Designing a minibinder for an FMN-dependent NADH:quinone oxidoreductase

The surface this binder covers pairs a helical patch, bearing an exposed phenylalanine, with two short strands and their connecting loop, which present a tyrosine among polar side chains. It belongs to the FMN-dependent NADH:quinone oxidoreductase of Halocynthiibacter. All structures and binding effects here are computed estimates, untested by experiment.

Target sequence: MTTKVLRIDASARTQNSVSRDLADHAVSLIPDAEVTSRDIGQGLPHINETWVGATFTPPESRTEAQSEALALSDEILQEVQDADTIVISTPIYNFNIPSTLKAWIDQIGRAGVAFKYTENGPVGLLEDKRVVIALASGGTDIGSNVDFATDYLRFIFGFVGIKDVHFVLAKGDDNAEAHETLASLLGDRIAA

Starting binder, 63 residues in four helices: MSAYERAKEMFYEIKMSMPPSPEQIRRLFDFLRENFPGLAGMSNRELGDLSPAEHFRIMEKER

This is the structural model for those sequences.
Amino acid sequence: MTTKVLRIDASARTQNSVSRDLADHAVSLIPDAEVTSRDIGQGLPHINETWVGATFTPPESRTEAQSEALALSDEILQEVQDADTIVISTPIYNFNIPSTLKAWIDQIGRAGVAFKYTENGPVGLLEDKRVVIALASGGTDIGSNVDFATDYLRFIFGFVGIKDVHFVLAKGDDNAEAHETLASLLGDRIAA
Amino acid sequence: MSAYERAKEMFYEIKMSMPPSPEQIRRLFDFLRENFPGLAGMSNRELGDLSPAEHFRIMEKER
């Protein structure tokens, strides 16, 4: 039984990263995982006017620049759609998600792919799947009124149809509780 | 301003409003049916199932 895992790493650090270490542990708990990795710690292109215009342009009419602008979005959406489970490692930067993780989210936000318009408002189109988000925070209390990351992440995944979203936090140098939580979450589909 | 140019503006406004309100979406759908023969027979569900690019493919032919 193979589980397709999409792993996203957003920490600017590639060494000594608490969030990357938590994600390593999370993936290790998933039996028979087939892992696709996208490390966004060094950045992603921001959406811009060319990108937006390309989403309004039929594929056969796009300029080369428009086609190139959407290629990354198509690839990222394919990765999300193919995954059974998504594991995201991210720090909290300035009370929020890193700008690179926001850029990843923006690449997903395609009408007709991730959501559609209805007469009653937009509706998500992506299949629900488990998302486990390994957070590293030095000083931000998760769930407090200065945490502008977790409510946003839960909302935006839900907006596109992904409601099974879970957060695991390491506070500084004590990861034992976080590891215990990951073990509980990743045994859930078996132990329910 | 032509119907095509107005439709383009409305799609842009909805993108910038994210999430668009139901009223904004209904107004767009009514406008599309009223102004583009290739879309006029479509229900709200059918219009919503088209991507923006697919809407523009039809509207371009009717420009």

Each candidate is made from, and compared with, the current lead: the best design so far. Residues marked "target" belong to the enzyme, and all others to the binder.

1. In helix 2, F29 rests against target Y117, while G48 in helix 3 grazes target K116 and Y117. Is F29W/G48K expected to increase affinity? Prediction: No, a large decrease is expected. No reliable bound arrangement emerges. Added bulk may crowd the target strand, but neither mutation can be singled out.

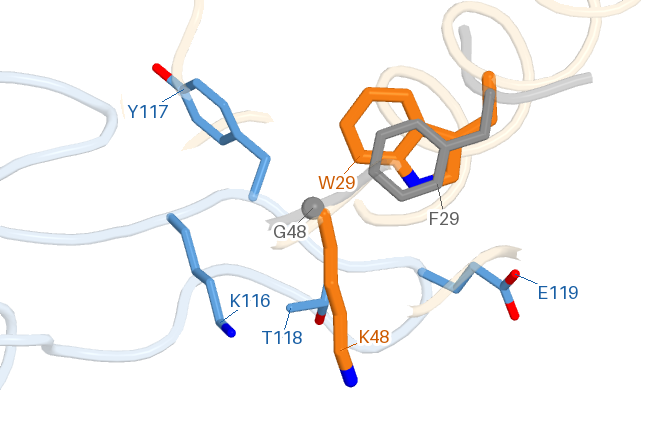
F29W/G48K with target K116, Y117, T118 and E119; close-ups show old side chains in gray, new ones in orange and target residues in blue. The close-ups each come from a single predicted structure, whose polar contacts are dashed; the discussion ignores those that don't recur across predictions.

2. I14 in helix 1 also lies against target Y117. Would dropping I14L mean missing a better binder? Prediction: Yes, it is predicted to bind better, and becomes the current lead. Leucine touches the same tyrosine, so the contacts do not explain the gain; its different branching may fit the ring better.

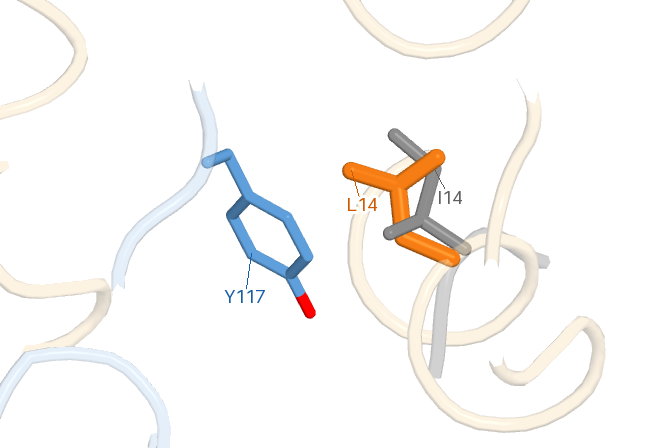
I14L beside target Y117.

3. N44 in helix 3 touches and hydrogen-bonds to target E119, and A53 in helix 4 skims target residues T55 to P58. How does N44L/A53N change predicted affinity? Prediction: It falls. L44 keeps the contact but cannot hydrogen-bond. N53, F56 and E60 gain contact with target P58, and E60 bonds to target S61. The lost bond may outweigh these additions, though either mutation could be responsible.

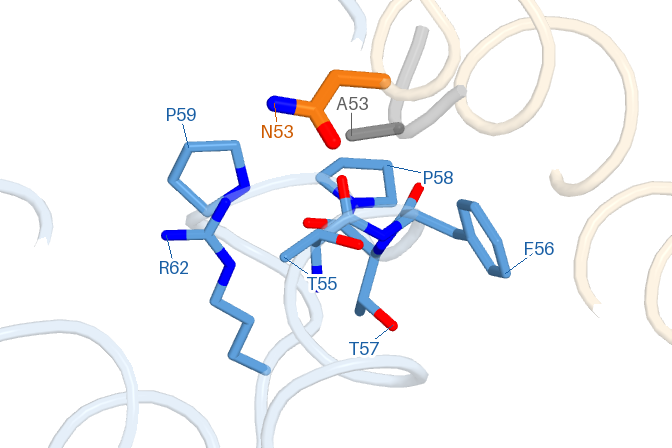
A53N with target T55, F56, T57 and P58.

4. Y12 in helix 1 sits against target V52 and F56. Is Y12F deleterious to binding? Prediction: No, it is modelled as about neutral, and is not carried forward. F12 keeps both contacts and adds target E49, while K15 meets target V52. The hydroxyl seems dispensable in this setting.

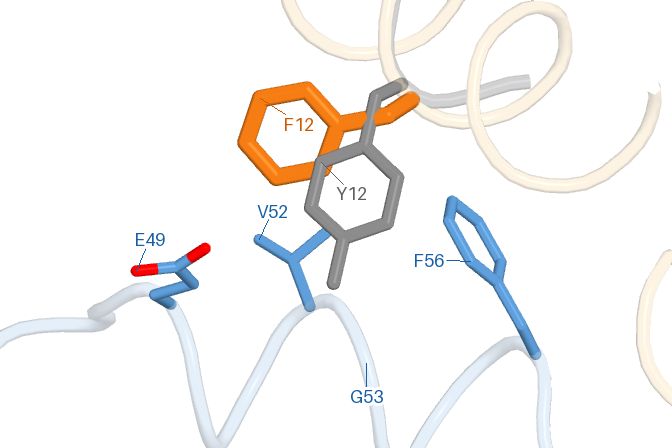
Y12F with target E49, V52, G53 and F56.

5. P20, in the loop after helix 1, nestles against target Y117 and P122. What is the binding outcome of P20Y? Prediction: Impaired binding is expected. Y20 retains both partners and bonds to the backbone of target T118 and G121, but K15 loses its bond to target G109, and helix 2 contacts rearrange. The larger ring probably displaces its neighbours.

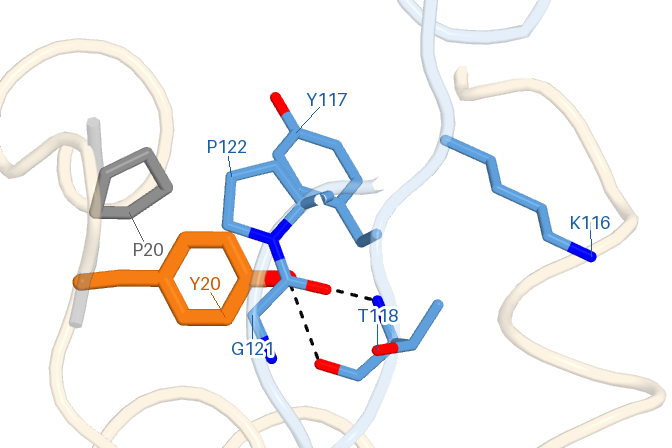
P20Y with target Y117, T118, G121 and P122.

6. The binder's F56, in helix 4, meets the target's own F56. Is F56L expected to increase affinity? Prediction: No, a decrease is expected. Leucine still reaches the target ring, but probably covers it less well than a flat aromatic side chain.

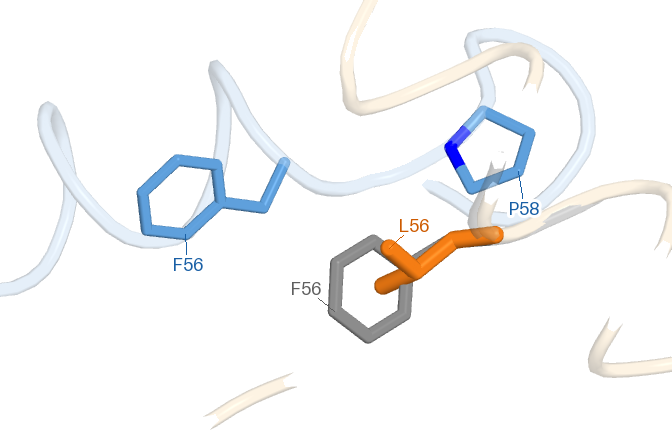
Binder F56L beside target F56 and P58.

7. I25 in helix 2 fits against target Y117, T118 and G121, and binder F56 against target F56. Would skipping I25V/F56W mean missing a better binder? Prediction: No, predicted binding declines sharply. The complex cannot be modelled with confidence. One side chain shrinks as the other grows, and either could spoil the fit.

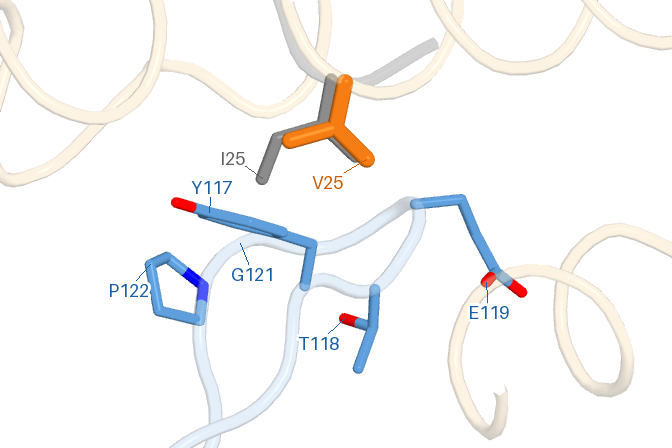
I25V with target Y117, T118, E119, G121 and P122.

8. P52 in helix 4 touches target A111 and joins binder F56 against target F56. How does P52F/F56V change predicted affinity? Prediction: It falls steeply. No dependable pose is found. Replacing a rigid proline at the helix start while shrinking a nearby ring may dismantle the seat for the target phenylalanine.

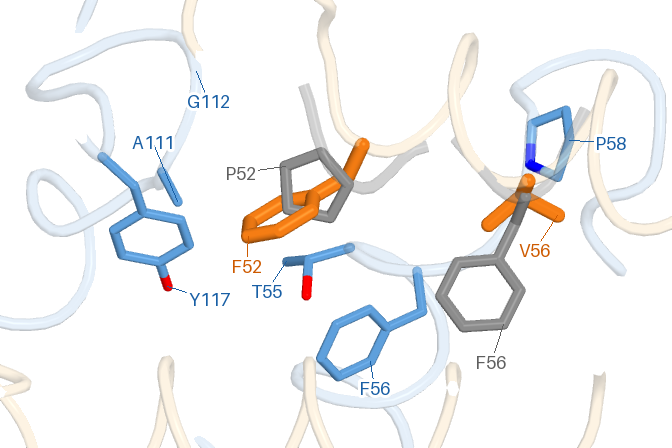
P52F/F56V with target T55, F56, P58 and A111.

9. In the current lead, F29 leans on target Y117 and T118. Is F29Y deleterious? Prediction: Yes, computed binding weakens. Y29 trades that packing for a hydrogen bond to the backbone of target Y117, and Y12 loses target F56. Accommodating the hydroxyl apparently costs more than the bond returns.

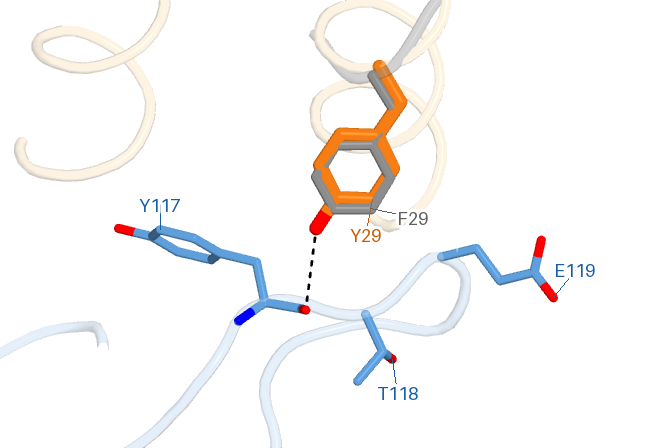
F29Y with target Y117, T118 and E119.

10. R57 in helix 4 lies along target P58 and forms a salt bridge with target E60. What is the binding outcome of R57K? Prediction: Essentially unchanged binding is expected, so R57 stays. Lysine preserves both interactions, suggesting that either long, positive side chain serves.

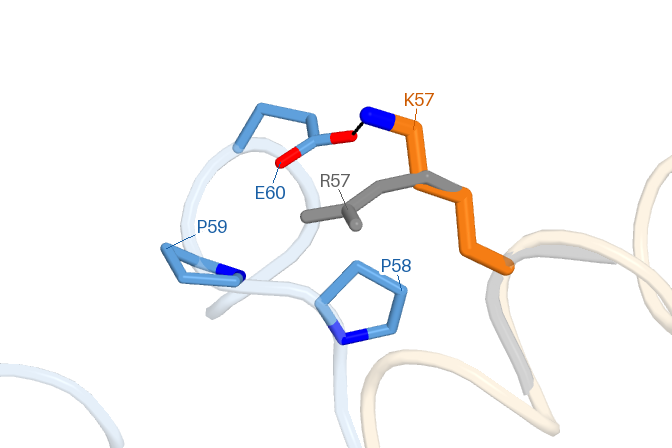
R57K with target P58, P59 and E60.

11. G48 lightly brushes target K116 and Y117, and binder F56 contacts target F56. Is G48W/F56W expected to increase affinity? Prediction: No, a large decrease is expected. The binder's placement becomes uncertain. Tryptophan may not fit where glycine approaches the target, though its effect cannot be separated from that of F56W.

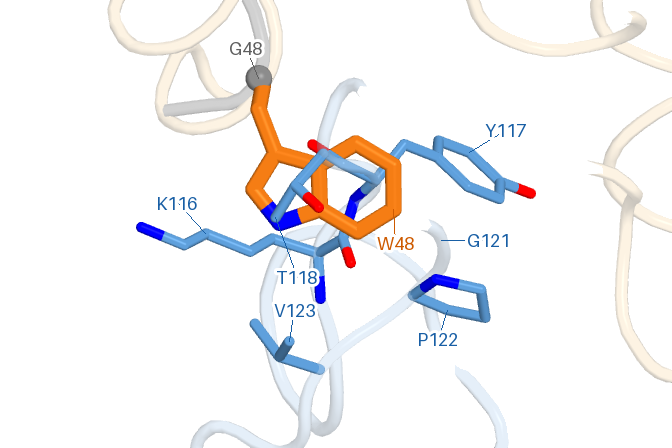
G48W laid onto the earlier design's pose, with target K116, Y117, T118 and P122.

12. In helix 1, L14 touches target Y117 and K15 hydrogen-bonds to the backbone of target G109. Would dropping L14R/K15Q mean missing a better binder? Prediction: No, modelled binding declines. R14 only grazes the tyrosine and Q15 loses the bond, although P19 gains target F159. Both losses plausibly contribute.

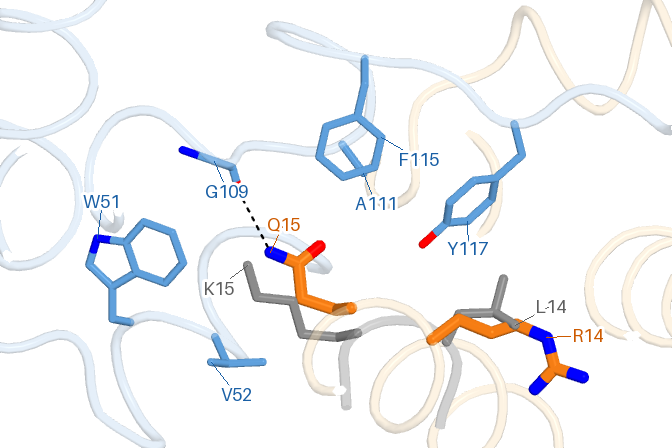
L14R/K15Q with target W51, G109, A111 and Y117.

13. L14 offers a nonpolar surface to target Y117. How does L14E change predicted affinity? Prediction: It falls sharply. E14 makes no lasting target contact, while P19 again reaches target F159. Together with candidate 12, this suggests that charge is a poor substitute for hydrophobic packing here.

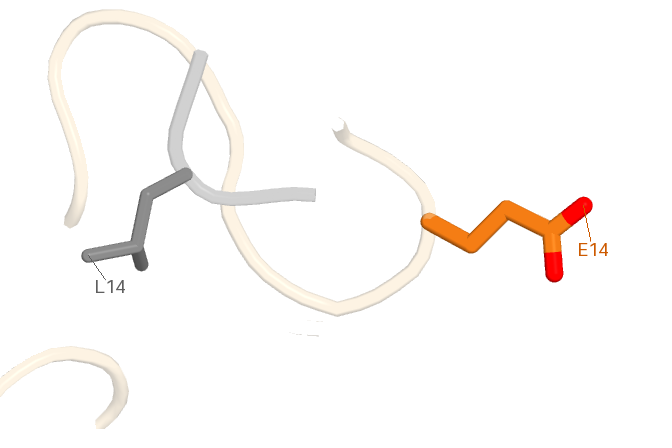
L14E, with the old binder laid onto the new pose.

14. I25 spans target Y117, T118 and G121. Is I25V alone deleterious? Prediction: Yes, a large loss of binding is predicted. Valine no longer reaches target G121, and R26 loses its hydrogen bond to target N120. One extra carbon apparently helps seat helix 2 against the loop, which may also explain much of candidate 7.

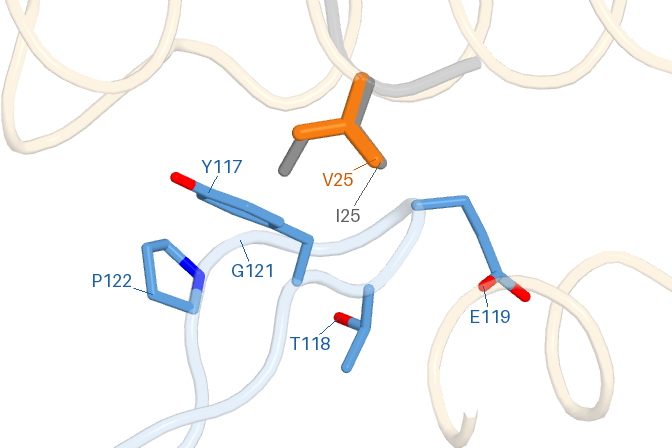
I25V with target Y117, T118 and G121.

15. R26 in helix 2 lies against target E119, hydrogen-bonding to its backbone and to target N120. What is the binding outcome of R26H? Prediction: Severely impaired binding is expected. Histidine keeps the interactions with target E119 but loses target N120, while P19 gains target P122. Bridging both loop residues probably takes arginine's reach and multiple donors.

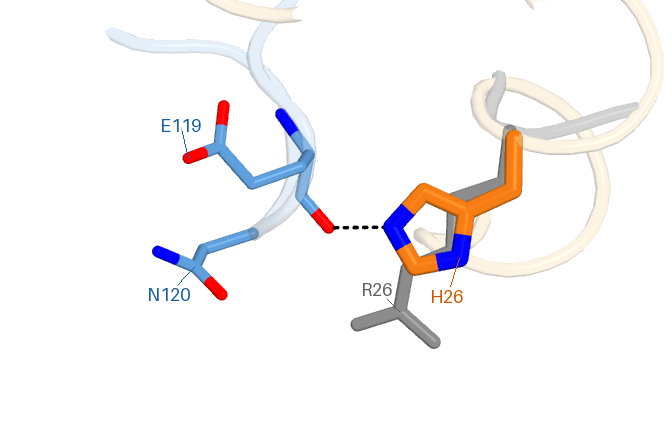
R26H with target E119 and N120.

16. Neither K8 in helix 1 nor R45 in helix 3 touches the target consistently. Is K8R/R45K expected to increase affinity? Prediction: Yes, an increase is expected, and both mutations enter the current lead. R8 settles against target F56, while K45 still lacks a steady partner. Arginine's flat, charged end suits aromatic rings, but neither mutation is tested alone.

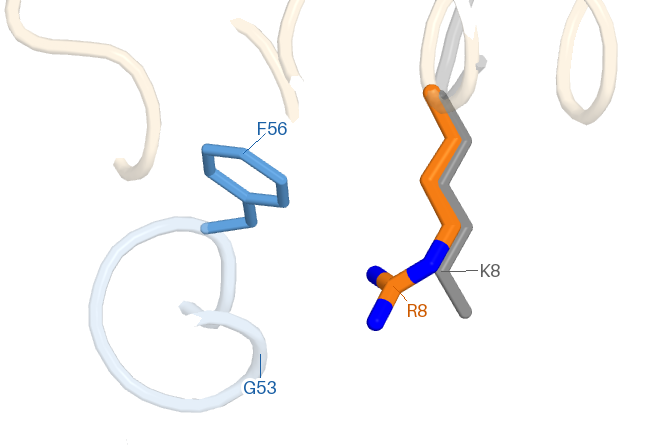
K8R with target G53 and F56.

17. K15 donates a hydrogen bond to the backbone of target G109. Would skipping K15Y mean missing a better binder? Prediction: Yes, it is predicted to bind better, and becomes the current lead. Tyrosine keeps the bond and presses against target V52 and F115. Y12 gains backbone bonds to target E49 and G53, though R8 leaves target F56. Adding nonpolar contact while retaining a donor likely explains the gain.

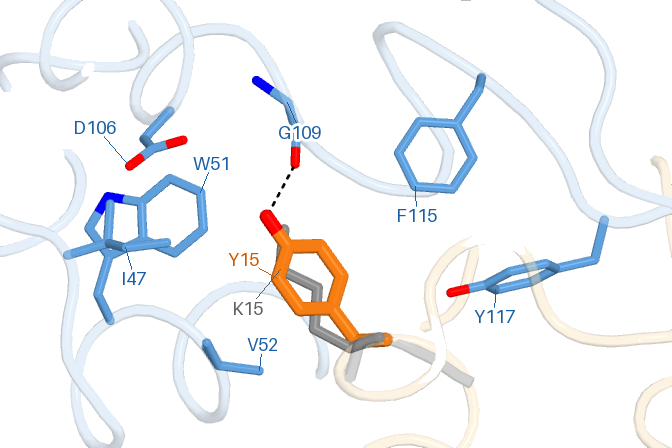
K15Y with target W51, V52, G109 and F115.

18. G48 sits just within reach of target K116 and Y117. How does G48L change predicted affinity? Prediction: It falls greatly. Leucine contacts target Y117, T118 and E119, but Y15 exchanges target F115 for target F56, P20 loses target P122, and P22 loses target N120. The side chain may act as a wedge, consistent with the paired mutations that put lysine or tryptophan here.

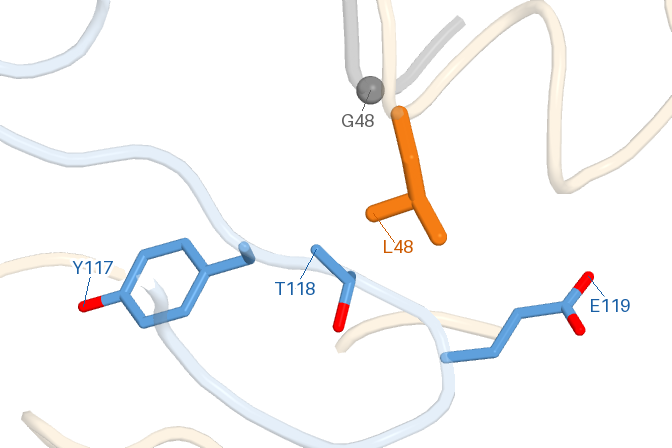
G48L with target Y117, T118 and E119.

The best design overall carries K8R/I14L/K15Y/R45K. It is predicted to bind far better than the starting binder, with a confidently modelled interface.

Final sequence: MSAYERAREMFYELYMSMPPSPEQIRRLFDFLRENFPGLAGMSNKELGDLSPAEHFRIMEKER

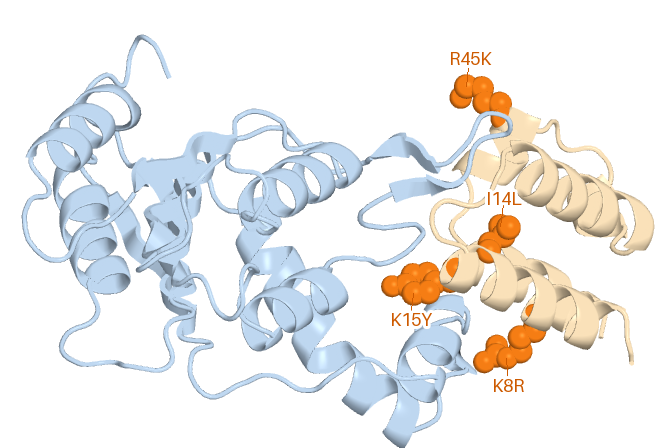
The final complex, with the target in pale blue, the binder in pale orange and side chains that differ from the start as orange spheres.

Around target Y117, the predictions favor closely fitted hydrophobic side chains: leucine at binder position 14, proline at 20, isoleucine at 25 and phenylalanine at 29, with glycine at 48 leaving room. At the adjoining loop, they favor R26 bridging target E119 and N120 and, less certainly, a hydrogen-bonding residue at 44.

Against target F56, they favor phenylalanine at binder position 56, supported by F11 and P52, whose separate contributions are untested. Nearby, tyrosine at 15 supplies both packing and a backbone bond. Position 12 tolerates tyrosine or phenylalanine, at least before K15Y, and either arginine or lysine at 57 pairs with target E60. K8R/R45K is favored as a pair.

The predictions argue against charge at 14, smaller side chains at 25, 26 or 56, bulk at 20 or 48, and a hydroxyl at 29. They tend to favor new contacts that leave the existing fit around target Y117 and its loop intact.